Designing a minibinder against HutX

The target is the bacterial heme utilization cytosolic carrier protein HutX.

Target sequence: MTQTIDTEIVHPSHHTDADSQSMLRQRFINQPDLMPAQLASELGIAELDVVAALPQAQRVFLSLTQIDELLQSLPEWGPLTTIVMLSGSVFEFKGDFPQGKFAHGYYNLYSKGDGLHGHLKLDNMRAIALISRPFRGSESHSINFFGPQGEVVFKVYLGRDKQRVLFPEQVRRFKTLASTFATQ

Starting binder sequence: GDDDDDPAAEEREQAQQRQINQRFRERFAEMLRSGDATPANLRELYEEFERAMAPFSNPKSMVTAFLEMMLERLRGRGPDEVEDLLRRVLAS

Here is the predicted structure of the unmutated complex.
């Protein structure tokens, strides 16, 4: 294994260094509003490795066997914020999560009208994390999808009404998902 | 506010900081390879990085992480006065 500055992905199962995980976790404890993306940026490591260090009350990894059921349920949740990240570019889609069908090795996203369309390569998803951590002092929940190098492919944040309040039914669905599917 | 409370805006900020951090880490690595990691050059690099991070919402933690990386890379290999400088800045 080459030195720690190497850009090679460090996944908890591959390079589980108790000292490194403990230091990252202490950062999150000491700074309650520190975002995983910020810490990953500071250290130049994959965001998945930083998310793995979150306090367990704030992070639930789903079994990848749950990805199909999760994706098929999201269109029923109502307006969400989907954020796609690629090479420093960030795309934001506000609205209902698209419907989807499995075909030809992809989960194929489609929406009524001019919504988000696309093709998710599910075989390349390495991890899915439910994250509950305050954003700027406000309650925040997101579903984070990680690719083969531990990089974020996209995130789905729970939506807010015009008064910037989280939709209560989305919060209930999110917490049910976290409790029901986390270890299966 | 849209910008202040928008997760997308925060993600964009972190992407910018990551790219700046990567460029400065490359400059530091080149200084080490070329033998130019003198106290004067490292102070200038640190001060440029600090200025580059100043517009962001959380610049101190980015600067601290950069200094810790420099100190780790210099571990016993750099001039004593450079390591002492970095340790003093980190302690403040």
């Amino acid at each position: 294994m080459t030195q720690t500055i190497d850009t090679e992905i460090v996944h908890p199962s591959h390079h589980t260094d108790a000292d490194s995980q403990s230091m990252l976790r202490q950062r999150f404890i000491n700074q309650p509003d520190l975002m995983p993306a910020q810490l990953a940026s500071e250290l130049g490591i994959a965001e998945l490795d930083v998310v793995a260090a979150l306090p367990q009350a704030q992070r639930v990894f789903l079994s990848l066997t749950q990805i199909d059921e999760l994706l098929q349920s999201l269109p029923e949740w109502g307006p969400l914020t989907t954020i796609v990240m690629l090479s420093g570019s960030v795309f934001e889609f506000k609205g209902d999560f698209p419907q989807g069908k499995f075909a030809h090795g992809y989960y194929n996203l489609y929406s009524k009208g001019d919504g988000l369309h696309g093709h998710l390569k599910l075989d390349n998803m390495r991890a899915i994390a439910l994250i509950s951590r305050p954003f700027r002092g406000s309650e925040s929940h997101s579903i984070n999808f990680f690719g083969p190098q531990g990089e974020v492919v996209f995130k789905v944040y729970l939506g807010r009404d015009k008064q910037r309040v989280l939709f209560p039914e989305q919060v209930r669905r999110f917490k049910t998902l976290a409790s029901t599917f986390a270890t299966q | 506010g849209d910008d202040d409370d928008d997760p997308a805006a925060e993600e964009r900020e972190q992407a910018q900081q990551r790219q700046i951090n990567q460029r400065f880490r490359e400059r530091f690595a080149e200084m080490l390879r070329s033998g130019d990691a003198t106290p004067a050059n490292l102070r200038e690099l640190y001060e440029e990085f600090e200025r580059a991070m100043a517009p962001f919402s959380n610049p101190k933690s980015m600067v601290t992480a950069f200094l810790e990386m420099m100190l780790e890379r210099l571990r016993g290999r750099g001039p004593d006065e450079v390591e002492d400088l970095l340790r003093r800045v980190l302690a403040s």

All structures and binding effects described here are predicted by computation, and none has been measured.

1. Q: What does M62H, in the binder's third helix, do to the starting design? A: It brings a predicted gain, and this design becomes the baseline, the best so far, on which further mutations are made. Met62 rested against the target's Ser41 and Glu42, whereas His62 keeps only Glu42. The binder's Asn21 and Asn58 gain hydrogen bonds to the target's Ser41 and Gln38, so a more polar side chain may suit this polar helix face.

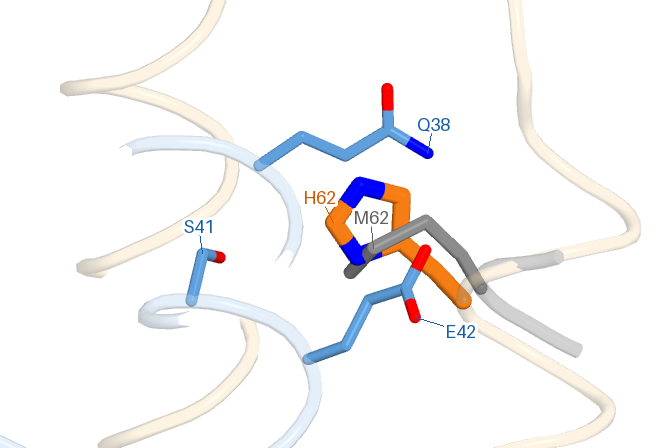
M62H beside the target's Gln38, Ser41 and Glu42, with the old side chain gray, the new one orange and target residues blue. Each close-up shows one of several predicted models, with close polar atoms joined by dashes; the discussion ignores those that don't recur across predictions.

2. Q: How does the binder respond to D4E in its opening loop and M69I in the third helix? A: With a large predicted loss. Asp4 made a backbone hydrogen bond to the target's Arg136, and Met69 had no stable contact with HutX. The new design cannot be placed reliably on the target, so neither mutation can be singled out. The baseline stands.

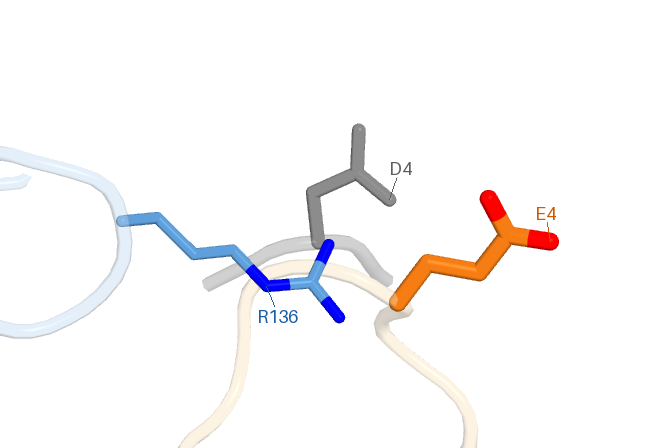
D4E and the target's Arg136.

3. Q: What about D6N in the same loop, together with H62Y? A: The calculation strongly disfavors the pair, and it is dropped. Asn6 removes a negative charge that sat near the target's Glu92, while Tyr62 puts a larger ring where histidine met the target's Glu42. Crowding at position 62 is conceivable, but there is no trustworthy model of the complex to show it.

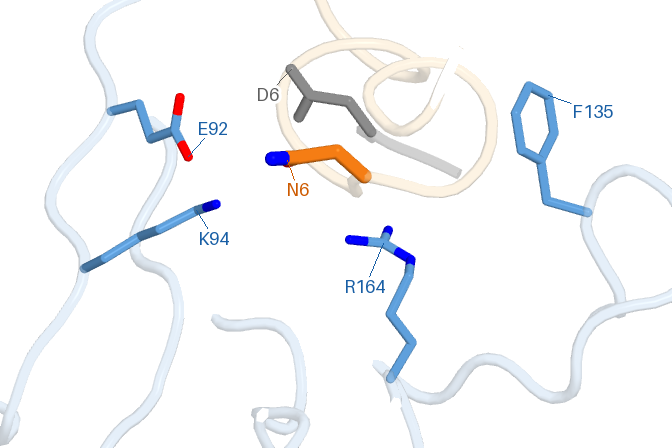
D6N with the target's Glu92, Lys94, Phe135 and Arg164.

4. Q: Suppose the first helix takes A8Q and R12K, and the third takes E68L? A: The result is a large predicted loss, leaving the baseline in place. The binder's Ala8 and Arg12 lay against Glu92 and Val90 on a target strand, while its Glu68 made no lasting contact. Disturbing two adjacent helical turns could unseat the binder, though the binding geometry is too uncertain to assign a cause.

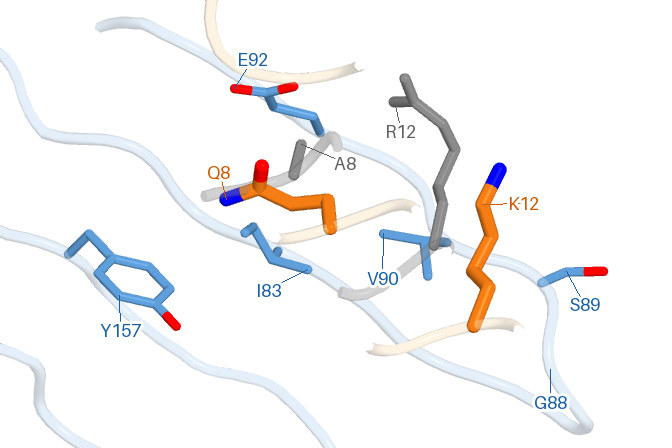
A8Q and R12K facing the target's Ile83, Val90, Glu92 and Tyr157.

5. Q: What happens when D5N and D6N neutralize two neighboring loop charges? A: Predicted binding is essentially unchanged, and neither is kept. The binder's Asp5 gives up a salt bridge to the target's Arg164, while its Asp6 sheds an unfavorable pairing with the target's Glu92. Both asparagines only graze the surface, and the two effects may cancel. Since D6N is tolerated here, H62Y becomes the likelier cause of the loss in design 3.

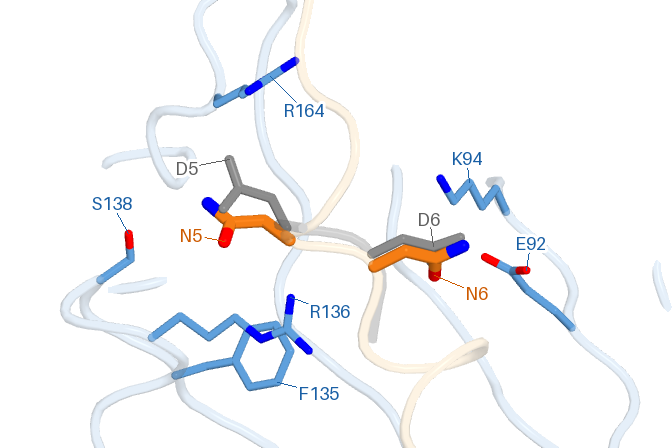
D5N and D6N near the target's Glu92, Phe135, Arg136 and Arg164.

6. Q: How does A8R fare alongside E68G? A: The calculation disfavors this design, so the baseline holds. Where Ala8 touched the target's Glu92, Arg8 reaches its Thr81 and Tyr157 and hydrogen-bonds to Thr81, but also approaches the positive charge of its Lys94. Binder position 68 stays clear of the target, though glycine can destabilize a helix. Either cost might outweigh a new salt bridge between the binder's Arg12 and the target's Glu92.

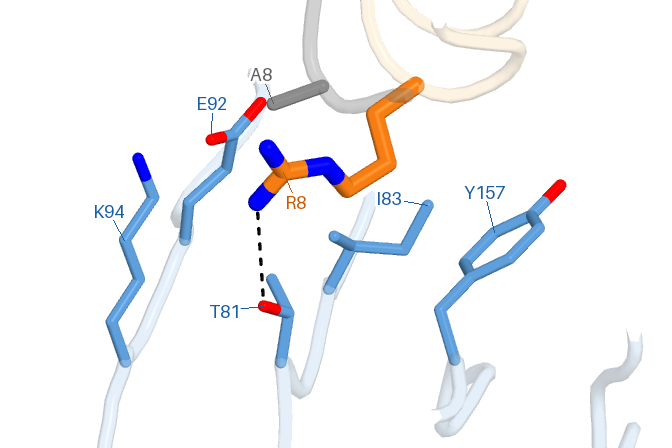
A8R among the target's Thr81, Glu92, Lys94 and Tyr157.

7. Q: What follows from D2Y and D4S in the loop, plus Q19M in the first helix? A: The calculation sees no real difference, and the mutations are set aside. Tyr2, like Asp2, finds no regular partner. Ser4 preserves the backbone hydrogen bond to the target's Arg136, suggesting that this bond does not need an acidic side chain. Met19 settles on the target's Gly88, which Gln19 only brushed, without apparent benefit.

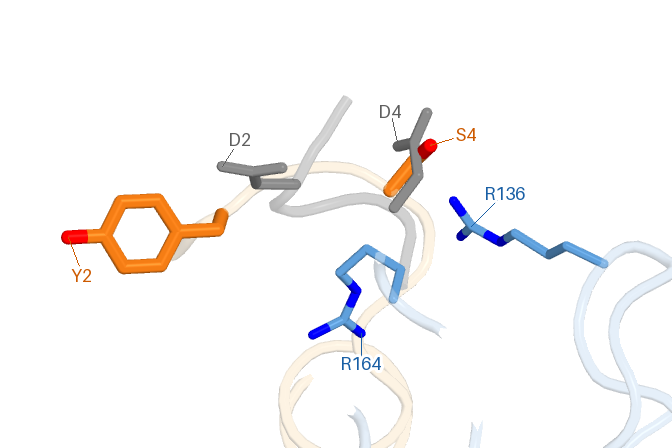
D4S and D2Y with the target's Arg136 and Arg164.

8. Q: And if Q19V is combined with R77Y in the third helix? A: This gives a predicted gain, and both mutations enter the baseline. Their own contacts do not explain it: Val19 skims the target's Ser87 and Gly88 as glutamine did, and position 77 has no steady partner before or after. Elsewhere, the binder's Ala8 picks up the target's Ile83 and its Arg12 forms a salt bridge with the target's Glu92, so the first helix may sit slightly differently.

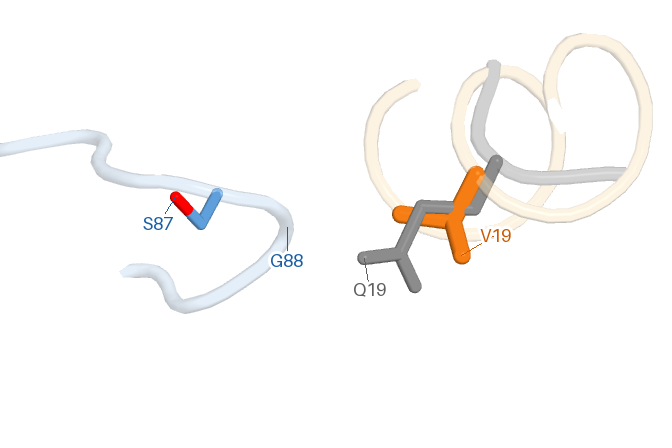
Q19V next to the target's Ser87 and Gly88.

9. Q: What is the effect of E11D, Q14E and R18L, all along one face of the first helix? A: The predicted loss is large, and all three are discarded. Glu11 lay against the target's Met35 and Ile83, with a salt bridge to its Lys155 and a hydrogen bond to its Tyr157. Gln14 covered the target's Ala37 and Gln38, and Arg18 hydrogen-bonded to the backbone of its Ala40 and Ile45. Aspartate may be too short, Glu14 adds a charge, and leucine has no side-chain hydrogen-bond donors. With no dependable model of the complex, these possibilities cannot be separated.

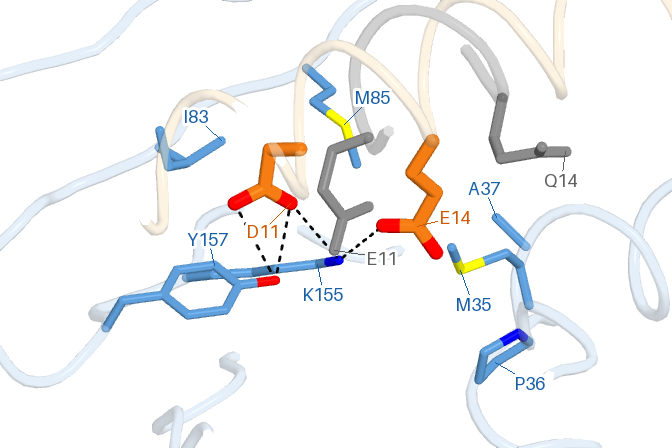
E11D and Q14E with the target's Met35, Ala37, Ile83, Lys155 and Tyr157.

10. Q: What does A65K do on its own in the third helix? A: It produces a predicted loss, so alanine stays. Both side chains rest on the target's Glu42, which might seem a natural partner for lysine. Yet Lys65 makes no salt bridge there and comes close to the target's Arg27. Repulsion between the two positive charges is a plausible explanation.

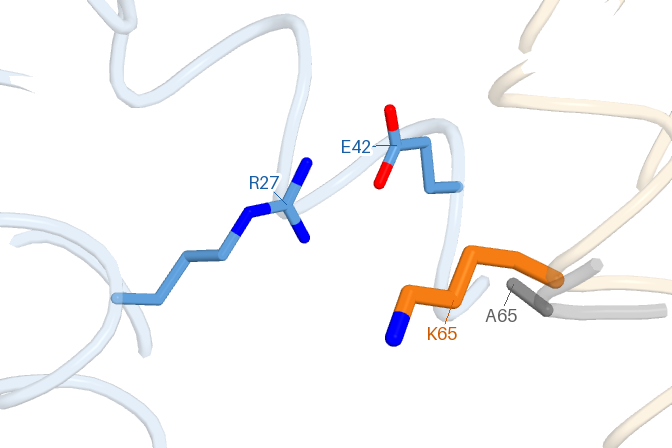
A65K with the target's Arg27 and Glu42.

11. Q: How do A8I and V89L, in the first and fourth helices, compare with the baseline? A: They are favored by the calculation and carried forward. Ala8 touched the target's Ile83 and Glu92, while Ile8 reaches its Thr81 and Tyr157. Arg8 reached the same pair in design 6, but isoleucine offers a nonpolar surface with no charge to oppose the target's Lys94. That may account for the gain, although Leu89, away from the interface like the valine before it, could contribute through the binder's fold.

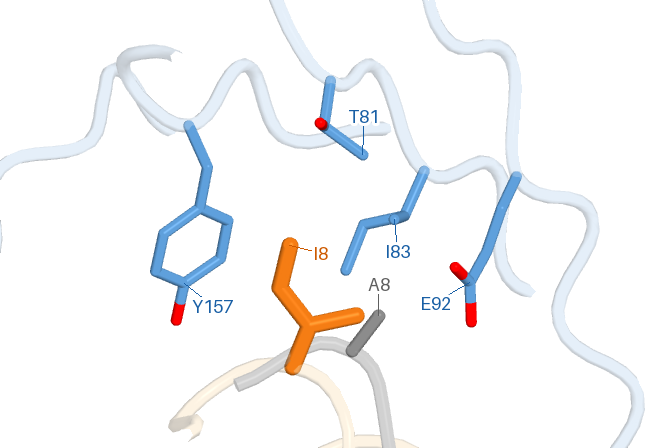
A8I with the target's Thr81, Ile83, Glu92 and Tyr157.

12. Q: What comes of E10A in the first helix, with R73F and G76K in the third? A: A predicted gain makes this the new baseline. Ala10 keeps the contacts that glutamate had with the target's Met35 and Phe135, without placing a charge beside them. Positions 73 and 76 had no steady partners, but Phe73 now lies on the target's Ile5, Glu8 and Ile9, and Lys76 forms a salt bridge with that Glu8. The binder's Gln22 and Arg25 also gain hydrogen bonds to the backbone of the target's Val10 and Ile9. Engaging the target's N-terminal helix probably helps, though the three mutations share the credit.

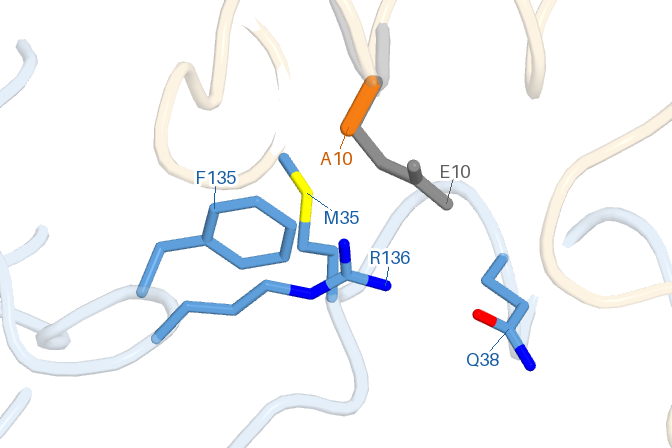
E10A near the target's Met35, Gln38, Phe135 and Arg136.

13. Q: What happens with R25M alone, farther along the first helix? A: The calculation disfavors it, and arginine is retained. Arg25 hydrogen-bonded to the backbone of the target's Ile9, Glu42 and Leu43, linking two parts of HutX. Methionine cannot donate those bonds and loses steady contact altogether. The binder's Gln22, Phe28 and Arg33 also lose their holds on the target's Val10, Ile9 and Asp6, suggesting that Arg25 secures this whole segment.

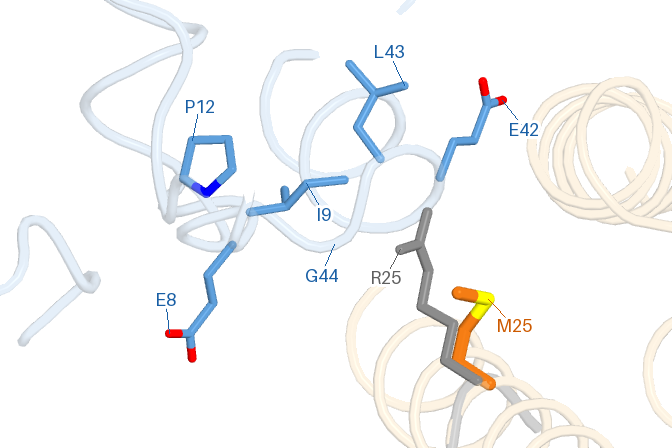
R25M with the target's Ile9, Glu42 and Leu43.

14. Q: Does Q17A, in the middle of the first helix, make a difference? A: Predicted binding stays about level, and the baseline keeps glutamine. Gln17 scarcely reached the target's Ser41, whereas Ala17 makes a backbone hydrogen bond to it. The binder's His62 meanwhile loses its bond to that serine, and its Asn21 trades one for another. The network seems to be rearranged with little net benefit.

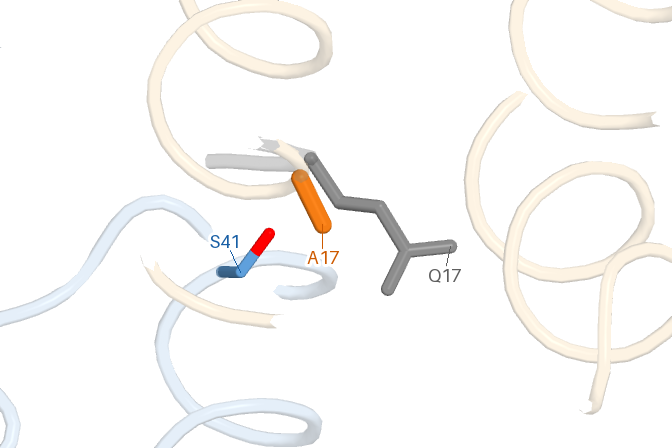
Q17A and the target's Ser41.

15. Q: What if Q17A is joined by D2E in the loop and E26R in the first helix? A: The calculation is again indifferent, so none is adopted. Glu2 remains at the fringe of the target's Arg164, and Ala17 repeats its backbone bond to the target's Ser41. Arg26 lies on the target's Val10 just as Glu26 did. That contact survives a charge reversal, so it probably depends on the hydrocarbon stem the two side chains share.

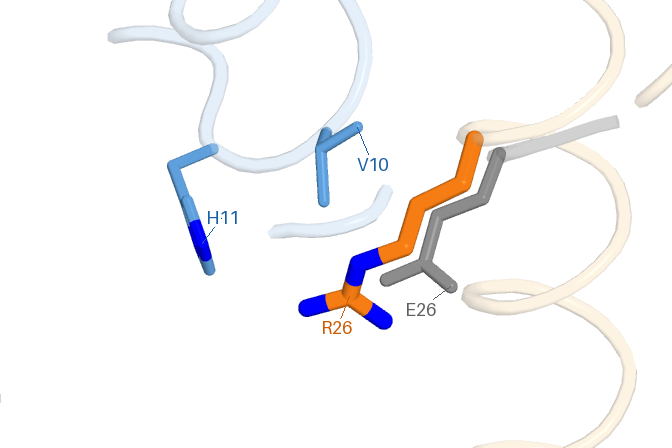
E26R beside the target's Val10 and His11.

16. Q: How does the design respond to E30A in the first helix and N58S in the loop before the third? A: There is no appreciable predicted change, and the baseline remains. Binder position 30 has no sustained contact as either glutamate or alanine. Ser58, like Asn58, only brushes the target's Gln38, so both positions appear peripheral.

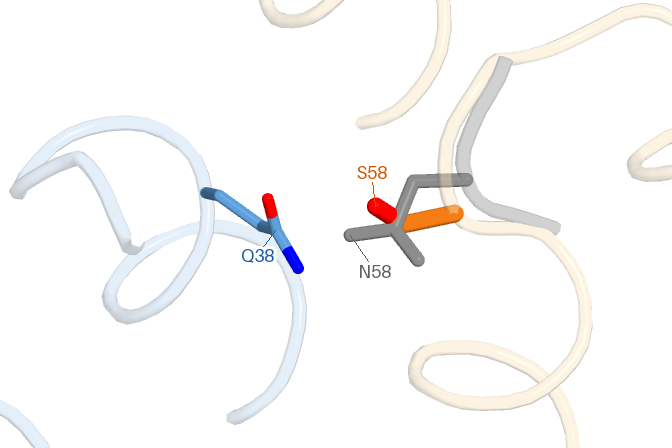
N58S, made here with E30A, near the target's Gln38.

17. Q: And what does N58S do by itself? A: It too is neutral in the calculation and is not kept. Position 58 still makes only glancing contact with the target's Gln38, while the binder's His62 shifts its packing from the target's Ser41 to Gln38. This makes it unlikely that opposing effects were hidden in design 16.

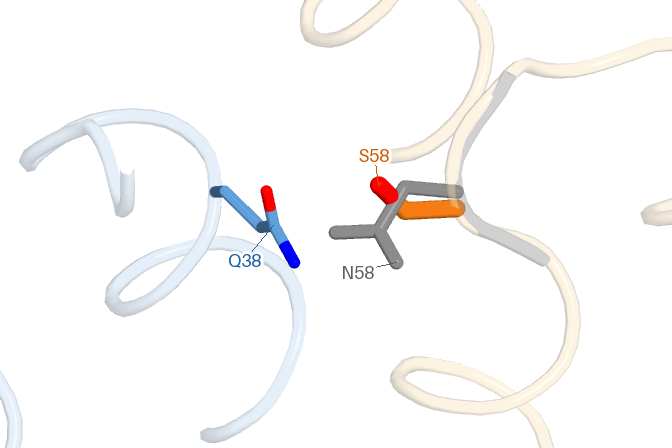
N58S alone, near the target's Gln38.

The best overall is design 12, which carries A8I, E10A, Q19V, M62H, R73F, G76K, Y77 from R77Y, and V89L. It shows a large predicted gain over the start, and its interface is modelled with confidence.

Final binder sequence: GDDDDDPIAAEREQAQQRVINQRFRERFAEMLRSGDATPANLRELYEEFERAMAPFSNPKSHVTAFLEMMLEFLRKYGPDEVEDLLRRLLAS

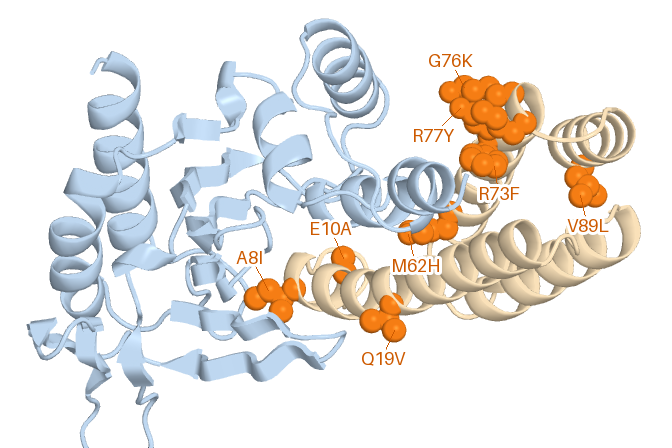
The whole final complex, with the target pale blue, the binder pale orange and side chains that differ from the start as orange spheres.

What does HutX want from a binder? Over the target's strands and nearby loops, the predictions favor nonpolar residues early in the first helix: Pro7 against the target's Phe135 and Tyr157, Ile8 against its Thr81 and Tyr157, and Ala10 against its Met35 and Phe135. Beside them, the favored designs keep Glu11 for the target's Lys155 and Tyr157, and Arg12 for its Val90 and Glu92.

Around the target's Ser41 and Glu42, the predictions favor hydrogen bonding from the binder's Arg18, Asn21 and His62, with a small residue at 65. Arg25 has direct support from a single mutation and ties this region to the target's N-terminal helix. There, the best design sets Phe73 against the target's Ile5 and Ile9, Lys76 against its Glu8, and Tyr77 against its Met1.

The calculations argue against lysine at binder position 65 and methionine at 25. Less certainly, since other mutations came with them, they discourage arginine or glutamine at 8, tyrosine at 62, and changing Glu11, Gln14 and Arg18 together. Positions 2, 17, 26, 30 and 58 appear tolerant of the substitutions tried.